# Side-chain swaps in a minibinder against a DUF1440 domain-containing protein

Target, a DUF1440 domain-containing protein from Bacteroidota (possibly a single domain of it): MRWIKNMTAGLIGSVALNILHEVVRKNISNAPQINLLGEEVVNKTLSQVGTPINDADDLHKLTLEADLIANATYYSMIGGSGKYIWPKAVALGLSAGIGAIQLPKSLGLDPRPVTRTTQTKVLTVGYYLFGALVTATVLKTLFKS

Starting minibinder, 63 residues: DDEEERRRRFLPFLPFLPPPFIKPLKEIIKNGGGGGKTHLKIVAVLAALFAAIRFAYAAYLLS

This is the structural model for those sequences.
């Protein structure tokens, strides 16, 4: 089924994004900390319902689970009907990356984890673009879309 | 200027994205016992929130 292929490709891209994020974080001092933005959203949202998470490891795990699923779902749009996969990957990847830089302030979040330096901003956009390109590659090679 | 004007039209709506997810979270927590099914439901709602933010911004950029 096409939607299963699209979702699987998106999940692979989402996982690839997170692996790249961790590898760069270990090797570059100004690497983006995209997880901190998501953790802030989760903490604020759960605090509104009276169940804040105080354990940093639990917050990180919950955020990671939600982020992986959301990115997989978002990247699944790249496959769609099977047309325009590469242009969609570039557009959706760049949109997500630019959104990660621009939206935190509008949502009342601290943008500094992803906007510290120009290098941080470039890497942030690059992570999301990379995930989208992996999604497109999986669709084109493994699923022959 | 087109990008600035597009930002002015879209950005005021962003603060309204999180509130629709609050009610489902309250119901899940109220009805749940804190087990694995409750955890999965919370993850699903939070994932829907994260996805909605991404879709909304993508729609904004592509409109």
């Amino acid at each position: 089924m096409r939607w299963i292929k699209n979702m699987t490709a998106g999940l692979i891209g989402s996982v690839a994004l997170n692996i790249l994020h961790e590898v760069v974080r270990k090797n570059i001092s100004n690497a983006p900390q995209i997880n901190l933005l998501g953790e802030e959203v989760v903490n604020k949202t759960l605090s509104q319902v009276g169940t804040p998470i105080n354990d940093a490891d639990d917050l990180h795990k919950l955020t990671l689970e939600a982020d992986l699923i959301a990115n997989a779902t978002y990247y699944s749009m790249i496959g769609g009907s099977g047309k325009y996969i590469w242009p969609k990957a570039v557009a959706l990847g760049l949109s997500a990356g630019i959104g990660a830089i621009q939206l935190p302030k509008s949502l009342g979040l601290d943008p500094r984890p992803v906007t510290r330096t120009t290098q941080t901003k470039v890497l942030t956009v690059g992570y999301y673009l990379f995930g989208a390109l992996v999604t497109a590659t999986v669709l084109k090679t493994l699923f022959k879309s | 200027d087109d990008e600035e004007e597009r930002r002015r039209r879209f950005l005021p709506f962003l603060p309204f994205l999180p509130p629709p997810f609050i009610k489902p979270l309250k119901e899940i927590i109220k009805n749940g016992g804190g087990g694995g099914k409750t955890h999965l439901k919370i993850v699903a709602v939070l994932a829907a929130l994260f996805a909605a933010i991404r879709f909304a911004y993508a729609a904004y950029l592509l409109s």

The site is mostly helical and largely nonpolar. Binder helix 2 runs along it from target L62 and E65, past A66, A70 and Y74, to S95, I98 and L103, meeting a polar spot at target D67 and N71 midway. Binder helix 1 rests against target L46, Q48, V49 and T51.

All structures and outcomes here are model predictions, so experiments might show different binding effects. Each round is compared with the parent sequence, meaning the best design up to that point.

## Round 1: R54L/F55L/L61H

R54L/F55L/L61H is predicted to be damaging. In the parent sequence, binder R54 forms a salt bridge with target D67, hydrogen bonds to N71 and lies against Y74. Binder F55 covers target T73, Y74 and M77, and binder L61 touches target S95. Leucine cannot make arginine's polar bonds, a plausible cost, but the variant has no reliable pose to confirm this.

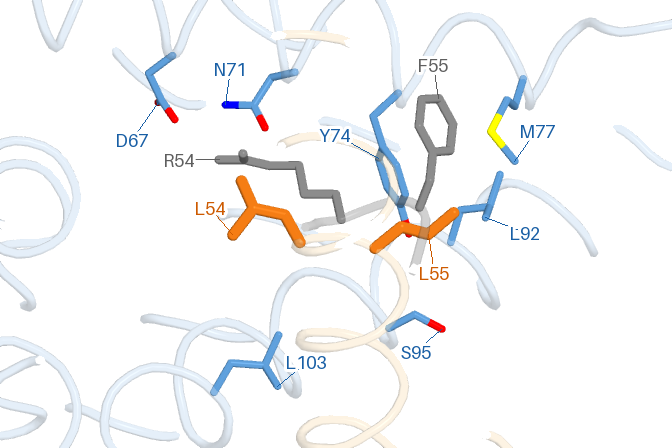
R54L and F55L overlaid on the parent pose near target D67, N71, Y74 and M77, with old side chains gray, new ones orange and target residues blue. In every panel, a dashed line is a polar contact in that particular model; only those that persist from model to model count as bonds in the text.

## Round 2: L46A/A47Y

The prediction for L46A/A47Y is that it is damaging. Binder L46 sits among target V42, T45 and L62, while binder A47 faces target A66 and I69. The variant's placement is uncertain. Alanine may leave a hollow at position 46, and tyrosine may be too large for the space at 47.

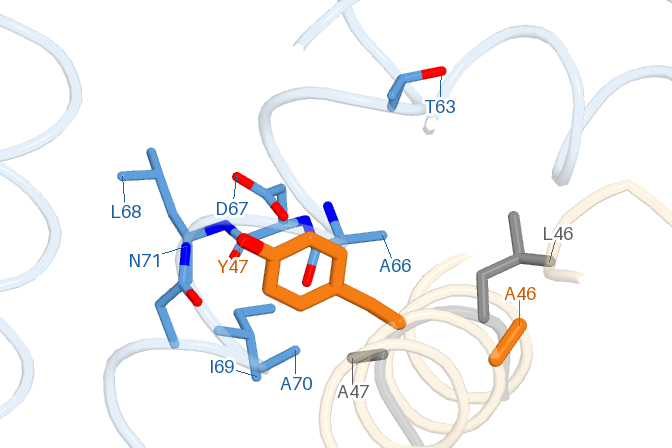
L46A and A47Y overlaid on the parent pose, beside target A66, I69 and A70.

## Round 3: I29L/F55S

Swapping in I29L/F55S is predicted to be damaging. Binder I29 ordinarily meets target V49 and T51, and the ring of binder F55 lies over target T73, Y74 and M77. Leucine changes the branching at one site, and serine puts a small polar group at the other. Without a dependable model of the complex, neither can be singled out.

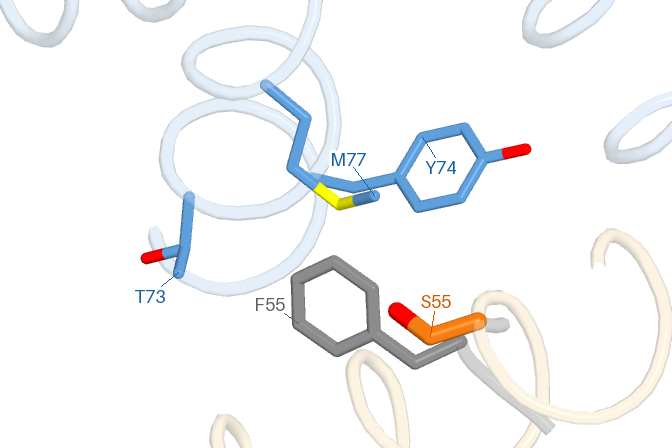
F55S with target T73, Y74 and M77.

## Round 4: K26F/A47Y

K26F/A47Y is expected to be damaging. Binder K26 leans on target V49 in the parent sequence, and the new contacts cannot be assigned. Both variants containing A47Y have fared poorly, which suggests crowding against target A66 and I69, although each carries a second swap.

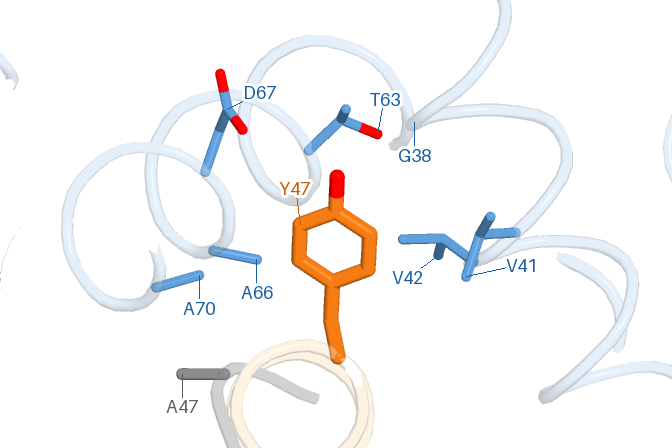
A47Y with target V42, T63, A66 and A70.

## Round 5: F50L/R54P/F55A

Together, F50L/R54P/F55A are predicted to be damaging. Binder F50 spans target G38, V41, V42, T63, A66, D67 and A70, and leucine offers less surface. Proline at binder position 54 cannot pair with target D67, and it lacks the backbone NH that a helix uses for hydrogen bonding. These are chemical inferences, since the variant finds no clear position on the target.

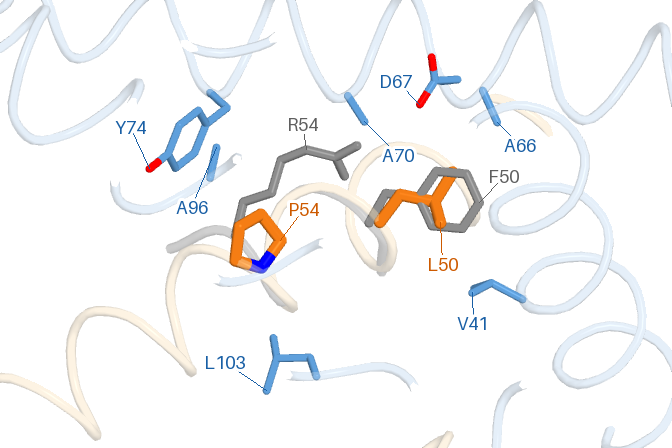
F50L and R54P near target V41, A66, D67 and Y74.

## Round 6: I42L/A51R/I53Y

I42L/A51R/I53Y comes out as damaging in the prediction. Binder I42, A51 and I53 touch target L62, A70 and L107, respectively. A long, charged arginine seems a poor fit where two alanines meet, but the bound arrangement is unresolved and the other swaps may contribute.

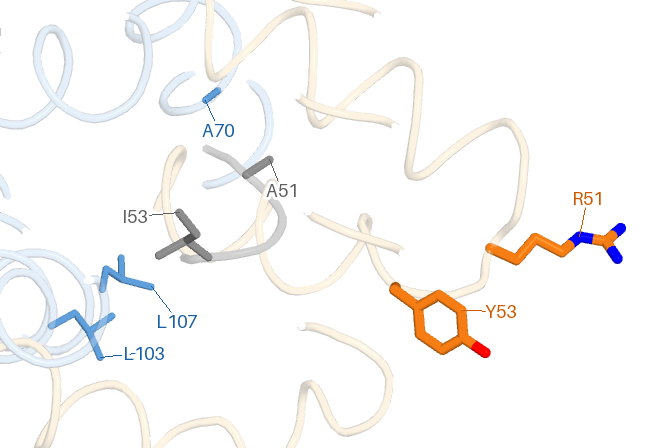
A51R and I53Y overlaid on the parent pose, with target A70, L103 and L107.

## Round 7: K26R/F50M

K26R/F50M is predicted to be advantageous, and both swaps enter the parent sequence. Binder R26 keeps the contact with target V49 and adds a hydrogen bond to the backbone of target Q48, a job that suits arginine's long reach. Binder M50 retains only target A66 and D67 from phenylalanine's broad footprint. Elsewhere, binder L49 gains target T45, and binder I42 leaves target L62.

Flexible methionine may let the helix settle more comfortably, or the new hydrogen bond may supply the gain. The pair does not separate these explanations.

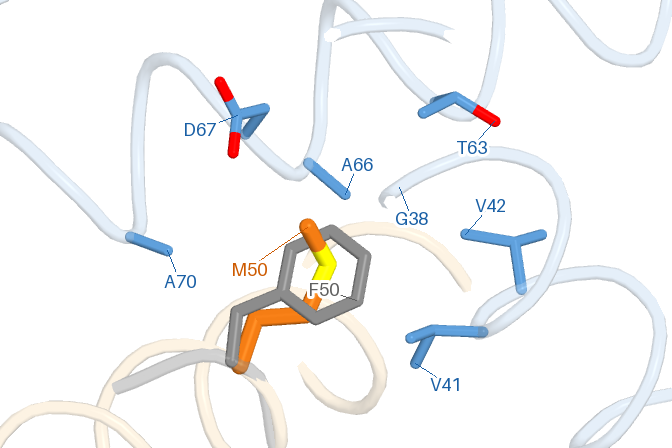
F50M among target V41, V42, A66, D67 and A70.

## Round 8: F16G/L49Y/Y57F

The combination F16G/L49Y/Y57F is computed to be advantageous and is carried forward. Binder position 49 trades target T45 for V41, a nonpolar partner for the tyrosine ring. Binder F57 stays against target I98, G99 and L103 but gives up tyrosine's hydrogen bond to Q102, so that bond appears dispensable on this hydrophobic patch. Binder position 16 has no lasting contact before or after, leaving any effect of glycine unexplained.

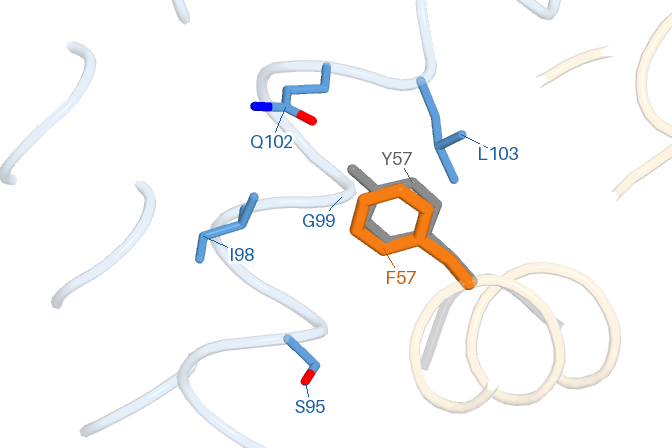
Y57F with target I98, G99, Q102 and L103.

## Round 9: R54P/F57Y

R54P/F57Y is predicted to be severely damaging. No trustworthy complex emerges. F57Y restores a residue that earlier parents accommodated, so proline is the likelier cause: it removes the side chain that bonds to target D67 and N71 and may distort binder helix 2.

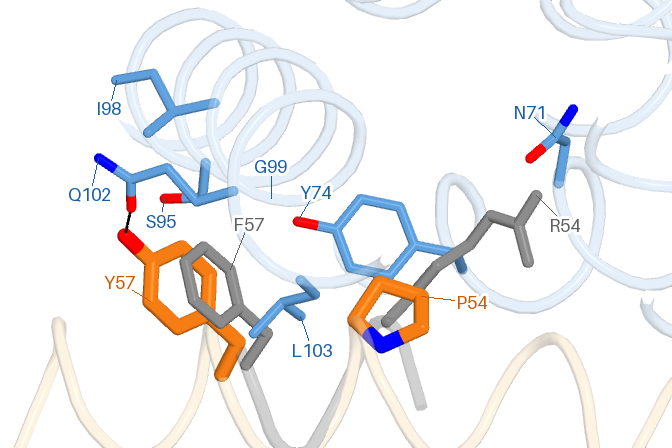
R54P and F57Y near target N71, Y74, I98 and L103.

## Round 10: F57Y/L61A

With F57Y/L61A, the predicted effect is damaging. Binder Y57 keeps target G99 and L103, loses I98 and reaches A100 and P104, without recovering its bond to Q102. Binder A61 still touches target S95 and I98, as leucine does.

Other contacts shift too. Binder I53 and Y60 pick up target V41 and Q102, while binder A47, F55 and L62 lose target A70, T73 and A91, respectively. The added hydroxyl may nudge the helix into a poorer position, though its effect is not isolated.

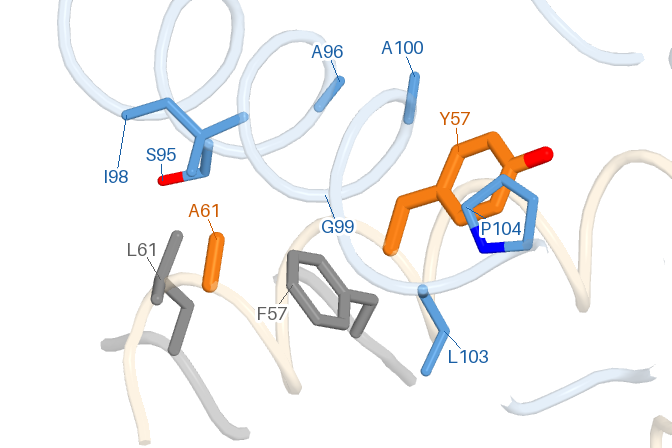
F57Y and L61A with target S95, I98, G99, A100, L103 and P104.

## Round 11: R7K/A47L

R7K/A47L is expected to be strongly damaging. In the parent sequence, binder R7 hydrogen bonds to target S106, and binder A47 nestles against target A66, I69 and A70. The variant cannot be placed with confidence. Leucine may overfill position 47, as proposed for tyrosine, and lysine may not reproduce arginine's bonding geometry.

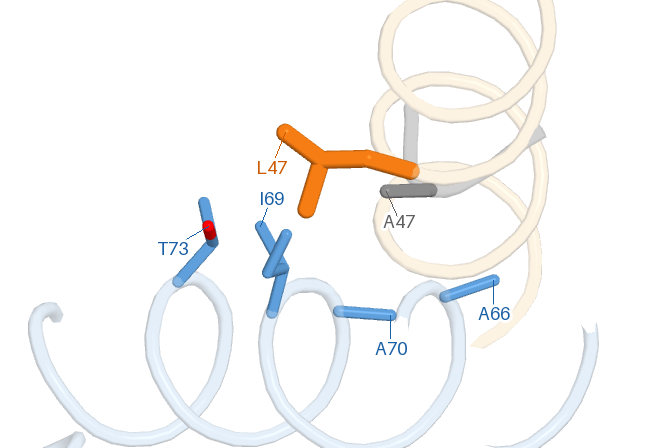
A47L beside target A66, I69, A70 and T73.

## Round 12: P12E/P18R/L61A

P12E/P18R/L61A is predicted to be highly advantageous and becomes part of the parent sequence. Where binder P18 has no steady partner, R18 lies along target K44 and hydrogen bonds to Q48. Binder position 12 remains without a stable contact, and binder A61 only grazes target S95, where leucine meets both S95 and I98. Binder L11 gains target S106 and binder F57 gains target S95, while binder A51 loses target T73.

The new arginine contacts may help, as may removing two prolines from helix 1. L61A appears in both a losing and a winning set, so its own effect is unclear.

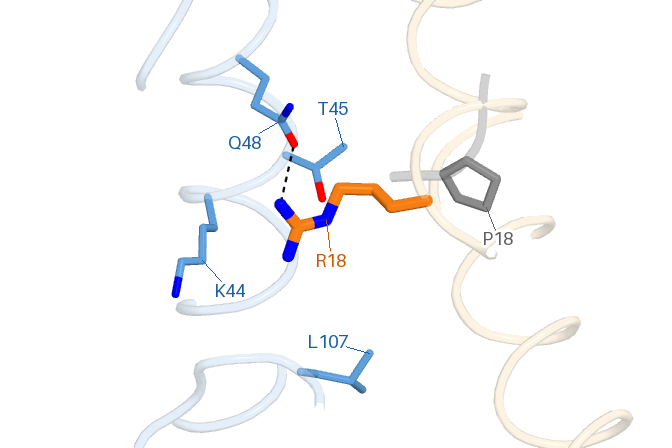
P18R with target K44, T45, Q48 and L107.

## Round 13: R7F/F21T/I22V

The prediction for R7F/F21T/I22V is severely damaging. Binder R7 now hydrogen bonds to target Q102 in the parent sequence, which phenylalanine cannot do, and valine shortens the side chain facing target Q48. Binder F21 has no consistent target contact but might support the binder's own fold. With the variant's pose uncertain, the cause remains open.

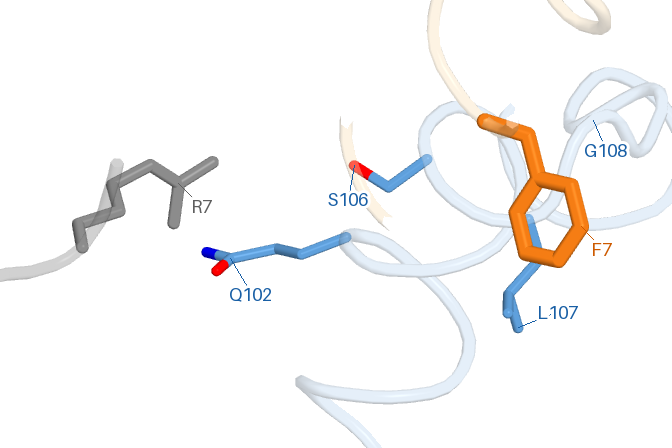
R7F overlaid on the parent pose near target Q102, S106 and L107.

## Round 14: R7F/F21T/R54Q

R7F/F21T/R54Q is computed to be heavily damaging, and it yields no reliable complex. Glutamine can hydrogen bond, but it is neutral and shorter than arginine, so it cannot replace the salt bridge to target D67. The two swaps shared with round 13 could also account for the loss.

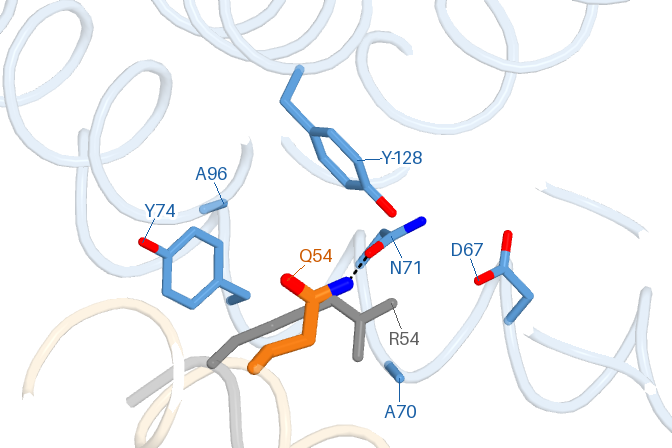
R54Q with target D67, N71, Y74 and Y128.

## Round 15: I22A/L46N/A47M

As a set, I22A/L46N/A47M is predicted to be very damaging. Alanine trims the binder side chain that meets target Q48. Asparagine brings a polar amide to the mostly nonpolar patch of target V42, T45 and L62, and methionine adds bulk opposite target A66 and I69. Any of these could hurt, and the pose is too doubtful to tell which.

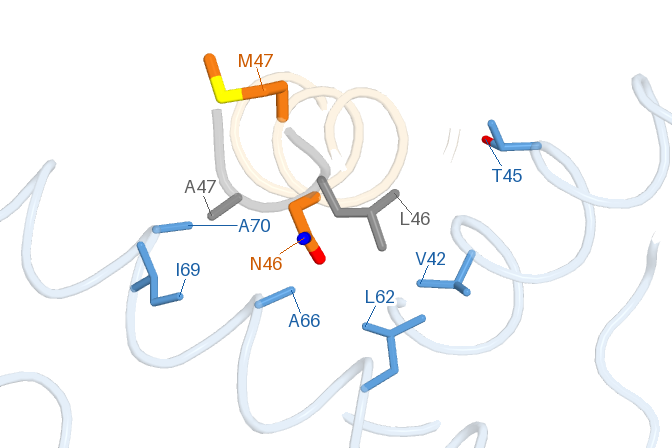
L46N and A47M near target V42, T45, L62, A66 and I69.

## Round 16: H39T/V43F/R54I

H39T/V43F/R54I is expected to be severely damaging. Binder H39 and V43 both touch target E65 in the parent sequence, with histidine supplying a hydrogen bond. Threonine may be too short there and phenylalanine too bulky, while isoleucine offers no polar partner for target D67 or N71. The variant's own contacts are undetermined.

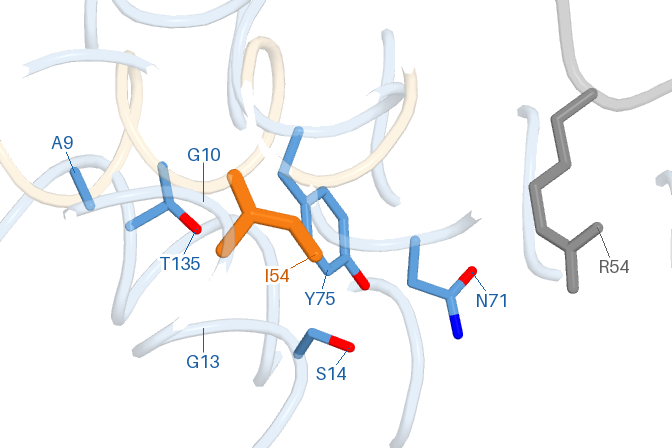
R54I overlaid on the parent pose, with target G10, G13, N71 and Y75.

## Round 17: R7F/I22V/F55A

R7F/I22V/F55A is predicted to be tolerated, with essentially no change, and the parent sequence is kept. Binder F7 rests on target Q102 in place of the hydrogen bond, and binder V22 still reaches target Q48. Binder A55 only brushes target Y74 and M77 and loses T73. Meanwhile, binder F10 gains target L103, and binder R18 moves its hydrogen bond from target Q48 to the backbone of L107.

The ring at position 55 thus appears dispensable in this setting, perhaps because the new contacts compensate. Tolerance of R7F and I22V also casts suspicion on F21T in rounds 13 and 14, though target contacts do not explain why it would matter.

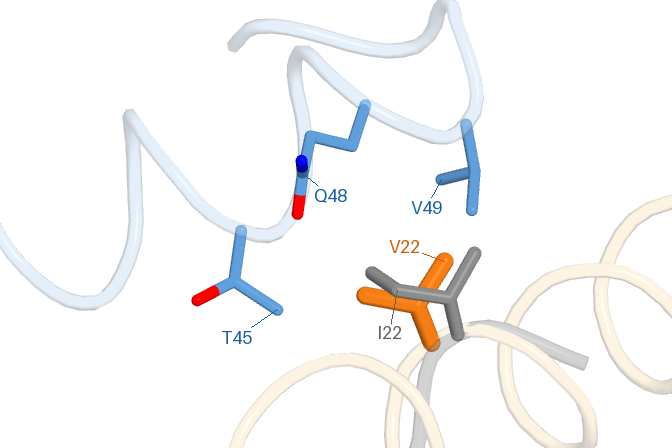
I22V with target T45, Q48 and V49.

## P12E/F16G/P18R/K26R/L49Y/F50M/Y57F/L61A

The best design combines the swaps of rounds 7, 8 and 12. It is predicted to be far better than the starting minibinder, and its interface is modelled with confidence.

Final sequence: DDEEERRRRFLEFLPGLRPPFIKPLREIIKNGGGGGKTHLKIVAVLAAYMAAIRFAFAAYALS

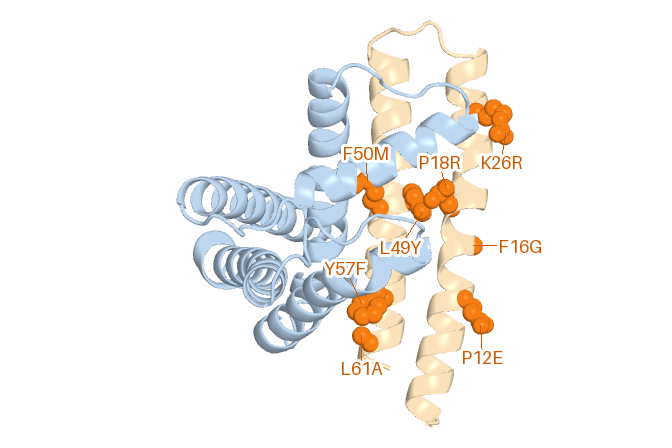
The final complex, with the target pale blue, the binder pale orange and side chains that differ from the start as orange spheres.

## What this target wants from a binder

The predictions favor a mostly nonpolar helix 2 with arginine at position 54 to pair with target D67 and N71. Every variant replacing that arginine fares worse, although none changes it alone. Around it, they favor binder leucine at 46 against target V42, T45 and L62, and small alanines at 47 and 51 against target A66, I69 and A70. Binder Y49, M50 and F57, each introduced alongside other swaps, cover target V41, the A66 and D67 pair, and the patch around I98 and L103, respectively.

Toward the edges, the favored design has binder R18 and R26 bonding to target Q48, binder H39 bonding to target E65, and aliphatic binder L25 and I29 on target V49. Binder positions 7, 22, 55 and 61 appear more forgiving, depending on the accompanying swaps.

The predictions argue against bulk at binder position 47 and against proline or other neutral residues at 54. More tentatively, they disfavor a small or polar residue at 46, arginine at 51, a return to tyrosine at 57 and threonine at 21.